The starting design, a 76-residue minibinder with four helices, sat against a largely helical face of a GWxTD domain-containing protein from Candidatus Chrysopegis kryptomonas.

Target: MYSKLKGVDAKRRFLGLFWAKRGGVEFRRKYLDRVQQANEKFTTRFAPGWKTDRGRVYIIYGPPDDVERYPYTENMKPYEIWHYYNLQGGVIFVFGDRTGFGSYELLHSTLVGEVKNQDWMYLLMQR

Starting binder: MTLEEALEEFFDALEDGDTQREARAAKIQLLEVMAEDDDIDEDEVLIELGIVLDFAVVERKESAEELRELFREANE

Predicted starting complex, target first:
Amino acid sequence: MYSKLKGVDAKRRFLGLFWAKRGGVEFRRKYLDRVQQANEKFTTRFAPGWKTDRGRVYIIYGPPDDVERYPYTENMKPYEIWHYYNLQGGVIFVFGDRTGFGSYELLHSTLVGEVKNQDWMYLLMQR
Amino acid sequence: MTLEEALEEFFDALEDGDTQREARAAKIQLLEVMAEDDDIDEDEVLIELGIVLDFAVVERKESAEELRELFREANE
């Protein structure tokens, strides 16, 4: 059934149908602009920004309303808290750099459907 | 693994998976298979596929129905 999605032309046709159904050129432009921004902001030596957890959230939900940054906390690995005030009445995403190599992972979110880990601070503690 | 196998695993995760984490893992695998299938580098096609699959992970069952329909139309 799905073998006909082989080849670049089939994938381009599929993408064209998807974008047309969702809102056409304006919808596609919106998300591709976010990809460019994500690549500029979140690219690491290990992955382009659009493949990172911060990139994914940025592309799908847009730029956060506020960002709390904690890059130099003595007892914790670096982390960020992104705030979206109008998404589901107000949600956060918590990203942490557990390895110390600049690869921030999504550790917790209050958004319904996203990963939940209320004990996310323990994942970031240094000993 | 084949593209057909990766697509089936992804759709199963969207429809029957317990968590968004499972759907996201299946998405990552599918995207890797798609990149290898066409020898696609980091051009627009792979990026756009990544966006579409990320929407699918968020929207789950409703996206699975939509994507199956779009695959049929794309093969006509």
């Amino acid at each position: 059934m799905y073998s006909k999605l082989k080849g670049v032309d089939a994938k381009r046709r599929f993408l064209g149908l998807f974008w047309a159904k969702r809102g056409g050129v304006e919808f596609r432009r919106k998300y591709l602009d976010r990809v460019q921004q994500a690549n500029e902001k979140f690219t690491t030596r290990f992955a382009p920004g659009w493949k990172t957890d911060r990139g994914r959230v940025y592309i799908i939900y847009g730029p956060p309303d506020d960002v709390e940054r904690y890059p130099y906390t003595e007892n914790m690995k670096p982390y960020e808290i992104w705030h979206y005030y109008n998404l589901q009445g107000g949600v956060i995403f918590v990203f942490g750099d557990r390895t110390g190599f600049g690869s921030y992972e999504l550790l917790h979110s209050t958004l319904v459907g996203e990963v939940k880990n209320q004990d996310w601070m323990y994942l970031l503690m240094q000993r | 693994m084949t593209l057909e196998e990766a697509l089936e695993e992804f759709f199963d995760a969207l429809e029957d998976g317990d968590t968004q984490r499972e759907a996201r893992a299946a998405k990552i695998q599918l995207l890797e298979v798609m990149a290898e299938d066409d020898d696609i580098d980091e051009d627009e096609v792979l990026i756009e596929l990544g966006i579409v699959l990320d929407f699918a992970v968020v929207e789950r069952k409703e996206s699975a129905e939509e994507l199956r329909e779009l695959f049929r139309e794309a093969n006509e």

The binder's third helix lay along the target's Phe14, Phe18, Trp19 and Tyr31, its fourth helped cover Phe14, and its acidic residues met lysines and arginines nearby. All structures and binding effects here were computed and would need experimental confirmation. Throughout, changed residues are the binder's, and the partners they touch are the target's.

The first mutant combined D37S, E59D, L67W and N75D. Asp37 and Glu59 had paired with Lys11 and Arg22, while Leu67 touched Phe14 and Asn75 touched Lys4. For predicted binding, the set was strongly detrimental. Asp59 kept its salt bridge, but Ser37 made none and Trp67 moved to Phe18, losses that may have outweighed Asp75's new hydrogen bonds.

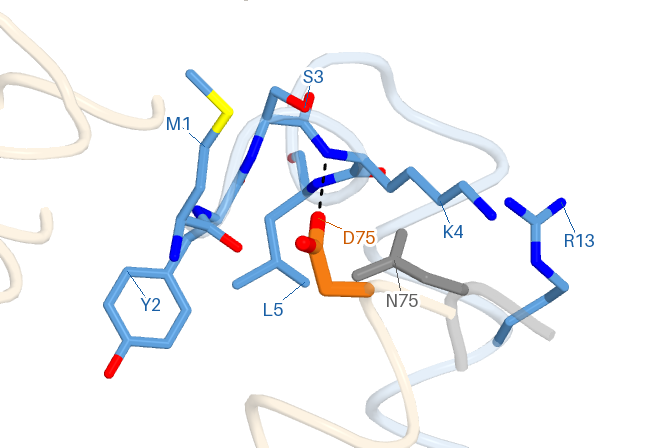
N75D is shown with the old side chain gray, the new one orange, and target residues including Tyr2, Lys4 and Leu5 blue. Dashes in these pictures mark polar contacts in a single prediction; a bond that most other predictions lack is treated as absent in the text.

Next came E8Y, I40V, E48W and V52Y. Glu8 had grazed Tyr2, Ile40 touched Lys11, Glu48 bonded to Trp19 and Arg28, and Val52 rested against Phe14 and Phe18. If I had to sum up the prediction, it'd be much worse. No reliable placement emerged, perhaps because two large rings crowded the third helix's binding face.

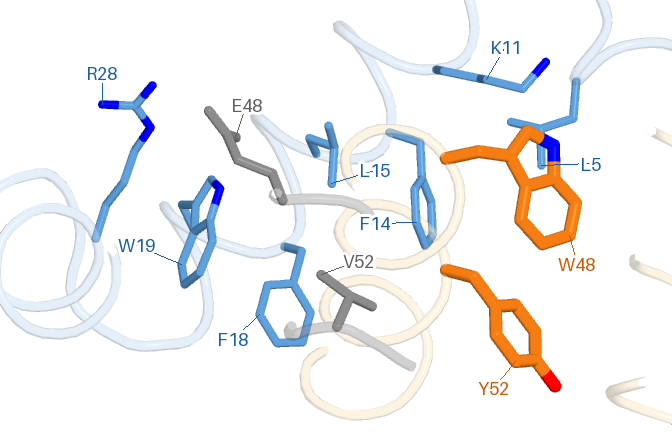
E48W and V52Y are overlaid on the earlier pose, near target Phe14, Phe18, Trp19 and Arg28.

R24Y, E44L, L67F and F71V replaced Arg24 and Glu44, which bridged to Glu114 and Arg28, and two residues touching Phe14. What this did to modelled binding was essentially nothing. Tyr24 hydrogen-bonded to Arg56 and Glu114, and Phe67 reached Phe18, possibly offsetting the lost salt bridges.

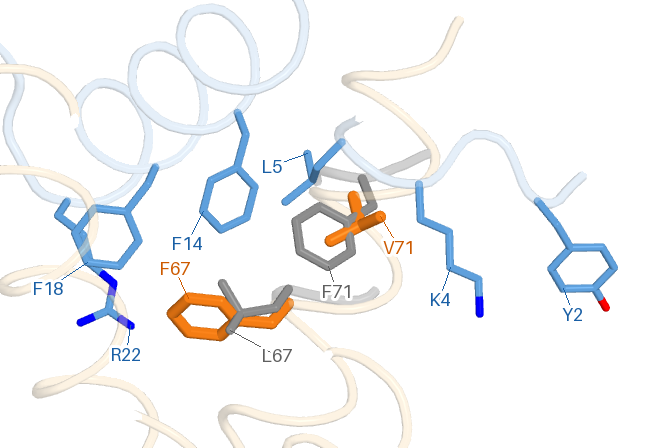
F71V and L67F appear with target Leu5, Phe14 and Phe18.

R24E and D54N changed two neighbors of the target's Arg56, one of them, Asp54, also touching Ile60. Predicted affinity stayed level with the start. Glu24 paired with Arg56 where Arg24 had paired with Glu114, plausibly an even trade, and Asn54 kept the same partners.

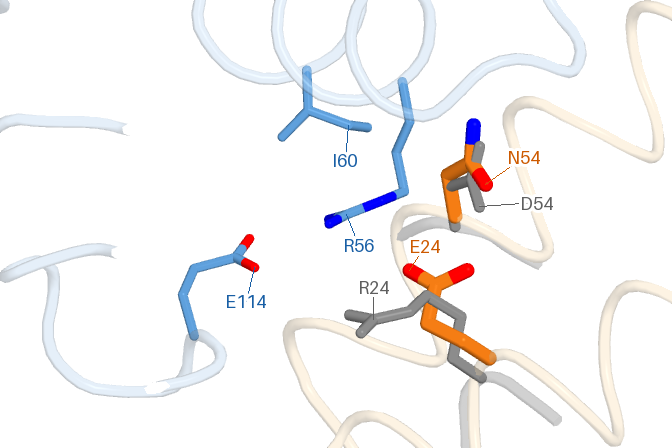
R24E and D54N appear with target Arg56, Ile60 and Glu114.

Then came L7Q, R24Y, I40L and E76Q. Leu7 had skimmed Leu5, Arg24 sat near the like-charged Arg56, Ile40 met Lys11, and Glu76 had no lasting partner. For computed binding, the combination was beneficial, and it became the best design so far. Gln7 hydrogen-bonded to the backbone of Ser3 and Leu5, and Tyr24 to Arg56, while Leu40 stayed on Lys11. The new bonds may have helped, though no change was isolated.

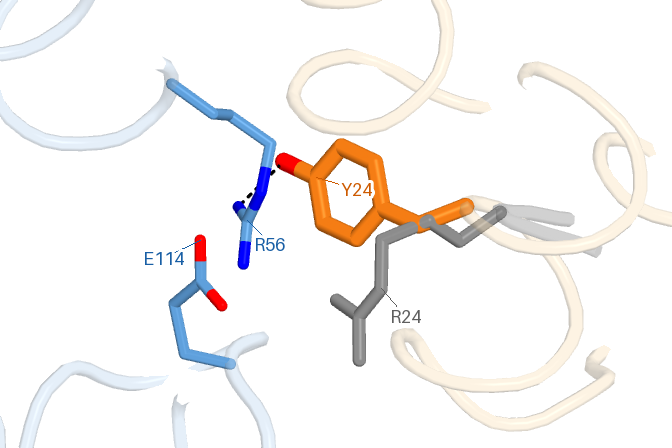
R24Y appears with target Arg56 and Glu114.

On that background, Q7L, L46T, L70A and E73K altered the backbone-binding Gln7, Leu46 on Trp50, Leu70 on Phe14, Leu17 and Phe18, and Glu73 on Leu17. In short, the prediction was far worse. Leu7 lost the hydrogen bonds and Ala70 reached only Phe14, so both polar anchoring and hydrophobic cover probably suffered.

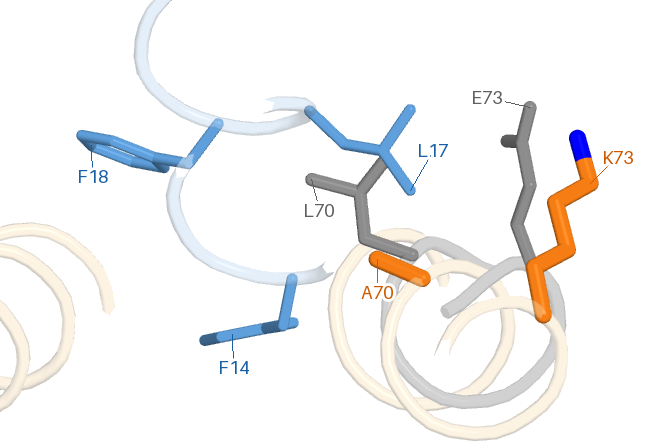
L70A and E73K appear with target Phe14, Leu17 and Phe18.

Another mutant carried E42Q, F55M, E66Q and A74Y. Glu42 had paired with Lys51, and Glu66 with Lys21 and Arg22; Phe55 nestled among Phe18, Phe27, Tyr31 and Ile60, and Ala74 against Arg13 and Phe14. Expected affinity fell sharply. The binder shifted, those salt bridges vanished, and Met55 turned toward Trp19 and Arg22. Tyr74, now on Leu5 and Ala10, may have been too large for alanine's place.

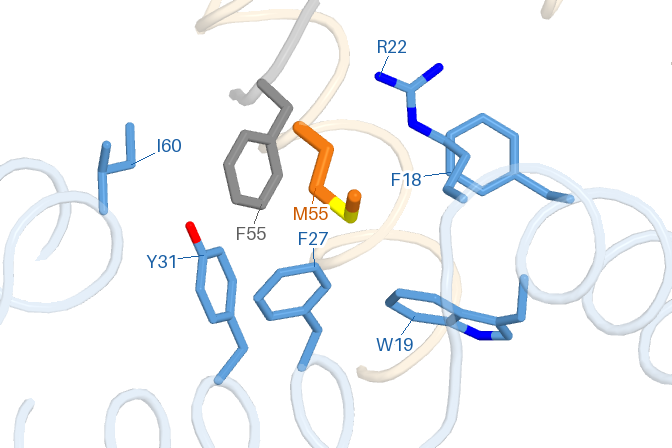
F55M appears with target Phe18, Trp19, Phe27, Tyr31 and Ile60.

Q20A and N75S shortened two residues that hydrogen-bonded to the target's backbone, at Gly113 and Lys4 respectively. What they did to predicted binding was improve it, and both were carried forward. Ser75 kept its bond, Ala20 lay against Glu114 and Val115, and the binder's Tyr24 gained a bond to Glu114. The smaller alanine may have let that target loop settle closer.

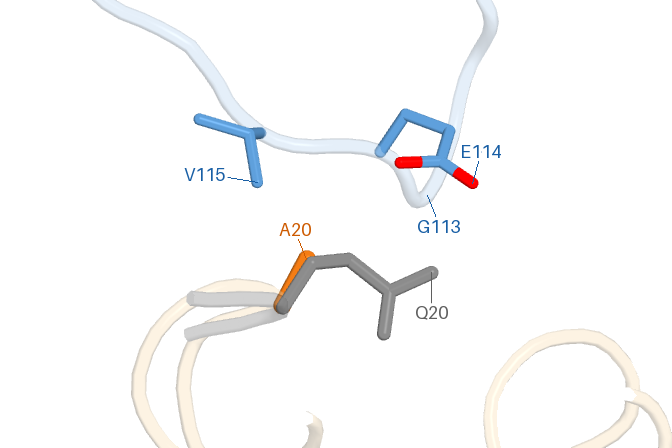
Q20A appears with target Gly113, Glu114 and Val115.

I51V and V52A trimmed Ile51, which touched Trp19, Tyr31 and Val35, and Val52, which touched Phe14, Phe18 and Trp19. For modelled binding, the pair was beneficial, giving a new best design so far. Val51 met Trp19 and Ile59, and Ala52 still reached both phenylalanines. I suspect that less bulk let the helix fit better against these rings.

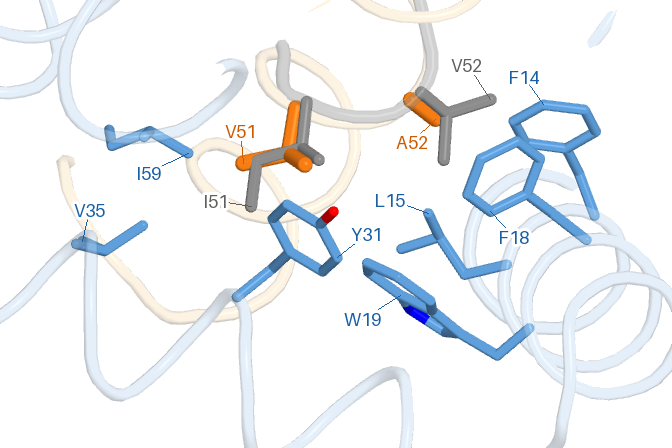
I51V and V52A appear with target Phe14, Phe18, Trp19 and Ile59.

L40F and F55Q replaced Leu40, on Val8 and Lys11, and Phe55 in its aromatic pocket. In a word, the prediction was worse. Phe40 found no stable partner and Gln55 retained only Phe18. A polar amide was probably a poor substitute for a ring there, though either change could have contributed.

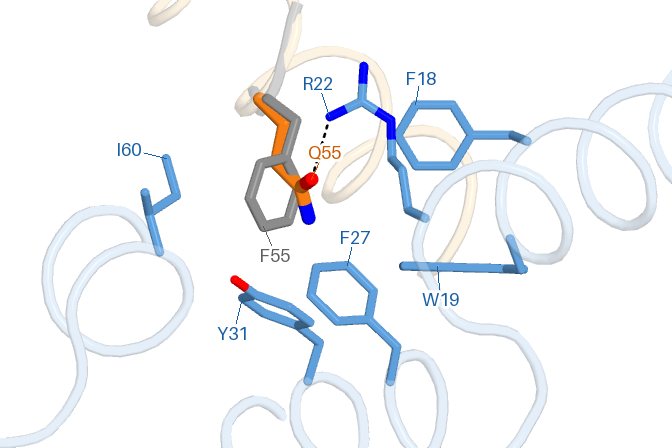
F55Q appears with target Phe18, Phe27, Tyr31 and Ile60.

F71L and Q76K changed Phe71, which rested on Leu5 and Phe14, and Gln76, which brushed Arg13. Predicted affinity fell. The new residues kept the same partners, so their contacts did not explain the drop, although the binder's first helix lost some packing against target Lys4 and Leu5.

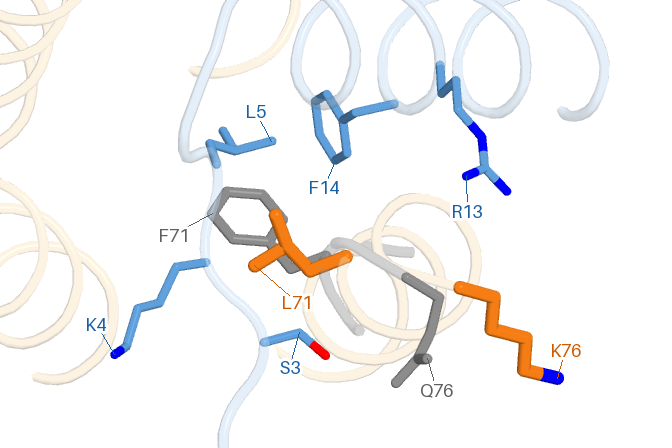
F71L and Q76K appear with target Leu5, Arg13 and Phe14.

E4N, A20M, M34G and L70I came together. Glu4 had grazed Lys4, Ala20 met Glu114 and Val115, Met34 covered Leu5 and Lys11, and Leu70 spanned Phe14, Leu17, Phe18 and Lys21. Their effect on computed binding was to reduce it greatly. Met20 swapped Val115 for Gly113, Gly34 scarcely reached the target, and Ile70 lost Phe18. Besides giving up packing, glycine may have loosened the second helix.

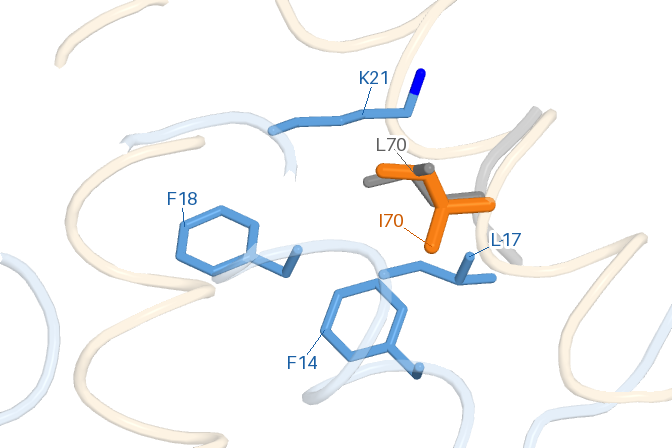
L70I appears with target Phe14, Leu17, Phe18 and Lys21.

E48F, L67V, L70Y and R72H replaced Glu48, bonded to Trp19 and Arg28, two leucines on Phe14, and Arg72 beside Ser3. For predicted binding, this was highly detrimental. Phe48 packed broadly but made neither polar bond, and Tyr70 missed Phe18 and Lys21. Extra hydrophobic contact apparently could not cover those losses.

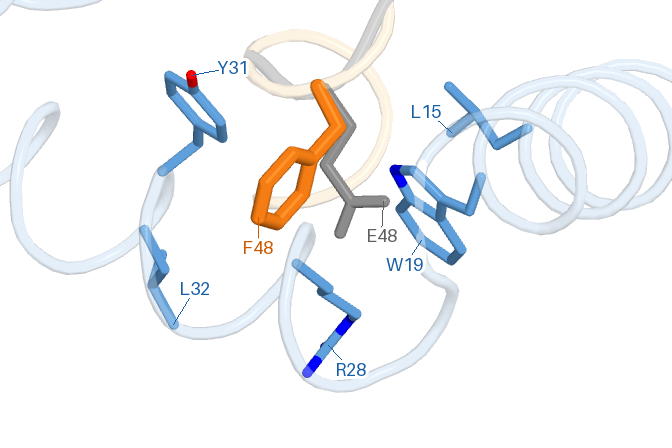
E48F appears with target Leu15, Trp19, Arg28, Tyr31 and Leu32.

V51I and D54N altered Val51, on Trp19 and Ile59, and Asp54, on Arg56 and Ile60. My word for this prediction would be neutral, and neither change was kept. Ile51 regained Tyr31 and Val35, while Asn54's partners were unchanged. Since restoring isoleucine seemed to cost little, V52A was the likelier source of the earlier gain.

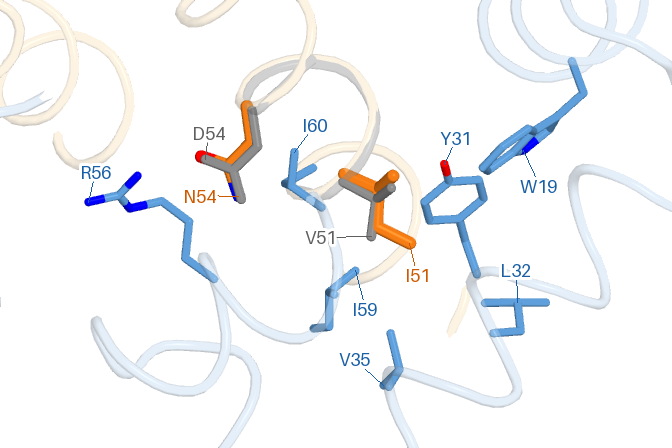
V51I and D54N appear with target Trp19, Tyr31, Val35, Arg56 and Ile60.

F71Y and E73D added a hydroxyl to Phe71, on Leu5 and Phe14, and shortened Glu73, on Leu17. Relative to the best design so far, expected affinity fell steeply. Tyr71 kept both partners, while Asp73 hardly reached Leu17. A hydroxyl in hydrophobic surroundings may have been costly, but the contacts left the size of the drop unexplained.

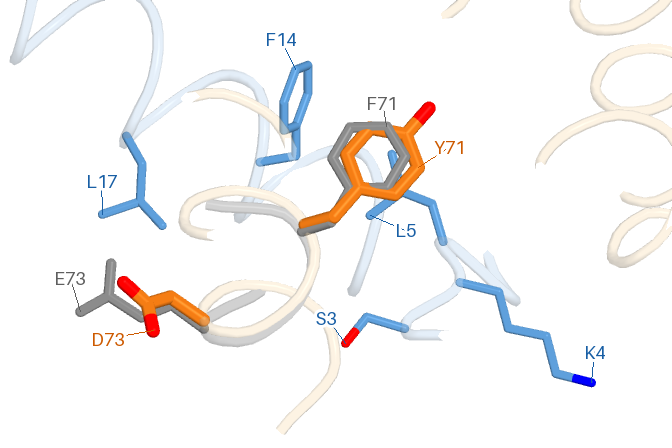
F71Y and E73D appear with target Leu5, Phe14 and Leu17.

E4K, D38E, E48A and L70P changed Glu4 near Lys4, Asp38 on Val8's backbone, Glu48 on Trp19 and Arg28, and Leu70 on the Phe14 patch. What they did to modelled binding was reduce it severely. The binder could not be placed with confidence. Alanine could not supply glutamate's bonds, and proline probably disrupted the fourth helix.

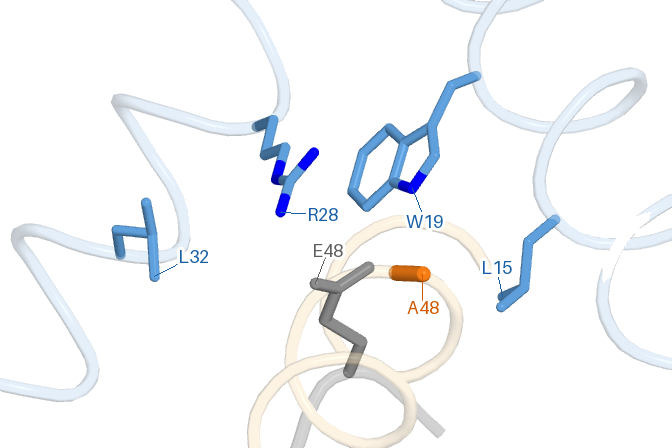
E48A is shown with target Leu15, Trp19, Arg28 and Leu32.

The best design overall carried L7Q, Q20A, R24Y, I40L, I51V, V52A, N75S and E76Q. It was predicted to bind far better than the start, with a confidently modelled interface.

Final binder: MTLEEAQEEFFDALEDGDTAREAYAAKIQLLEVMAEDDDLDEDEVLIELGVALDFAVVERKESAEELRELFREASQ

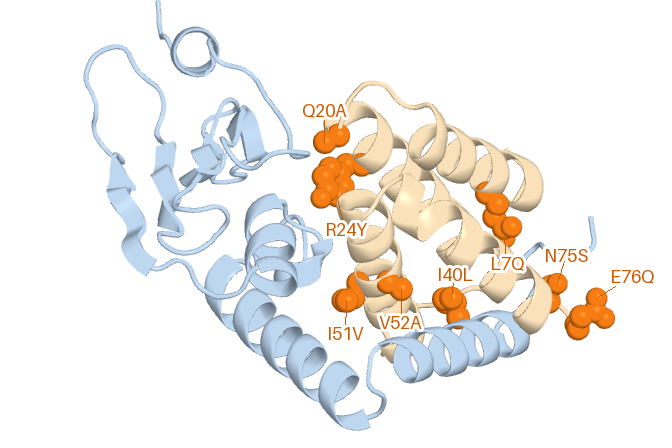
The whole complex shows the target in pale blue and the binder in pale orange, with side chains that differ from the start as orange spheres.

So what did this target want? The predictions favored a hydrophobic center on the binder: Leu49, Leu70 and Phe71 around the target's Phe14, a phenyl ring at 55, and a small residue at 52. Around it, they favored the binder's Glu48 bonding to Trp19 and Arg28, and acids at 37 and 59 facing Lys11 and Arg22. At the edges, they favored Gln7 on the target's backbone, Tyr24 between Arg56 and Glu114, and a small residue at 20. Binder positions 51 and 54 seemed to tolerate conservative swaps.

Because changes came in groups, the warnings are inferences. The predictions argued against bulky rings at binder positions 48, 52 and 74, polar groups at 55 and 71, replacing Leu70, and putting glycine or proline into the contacting helices.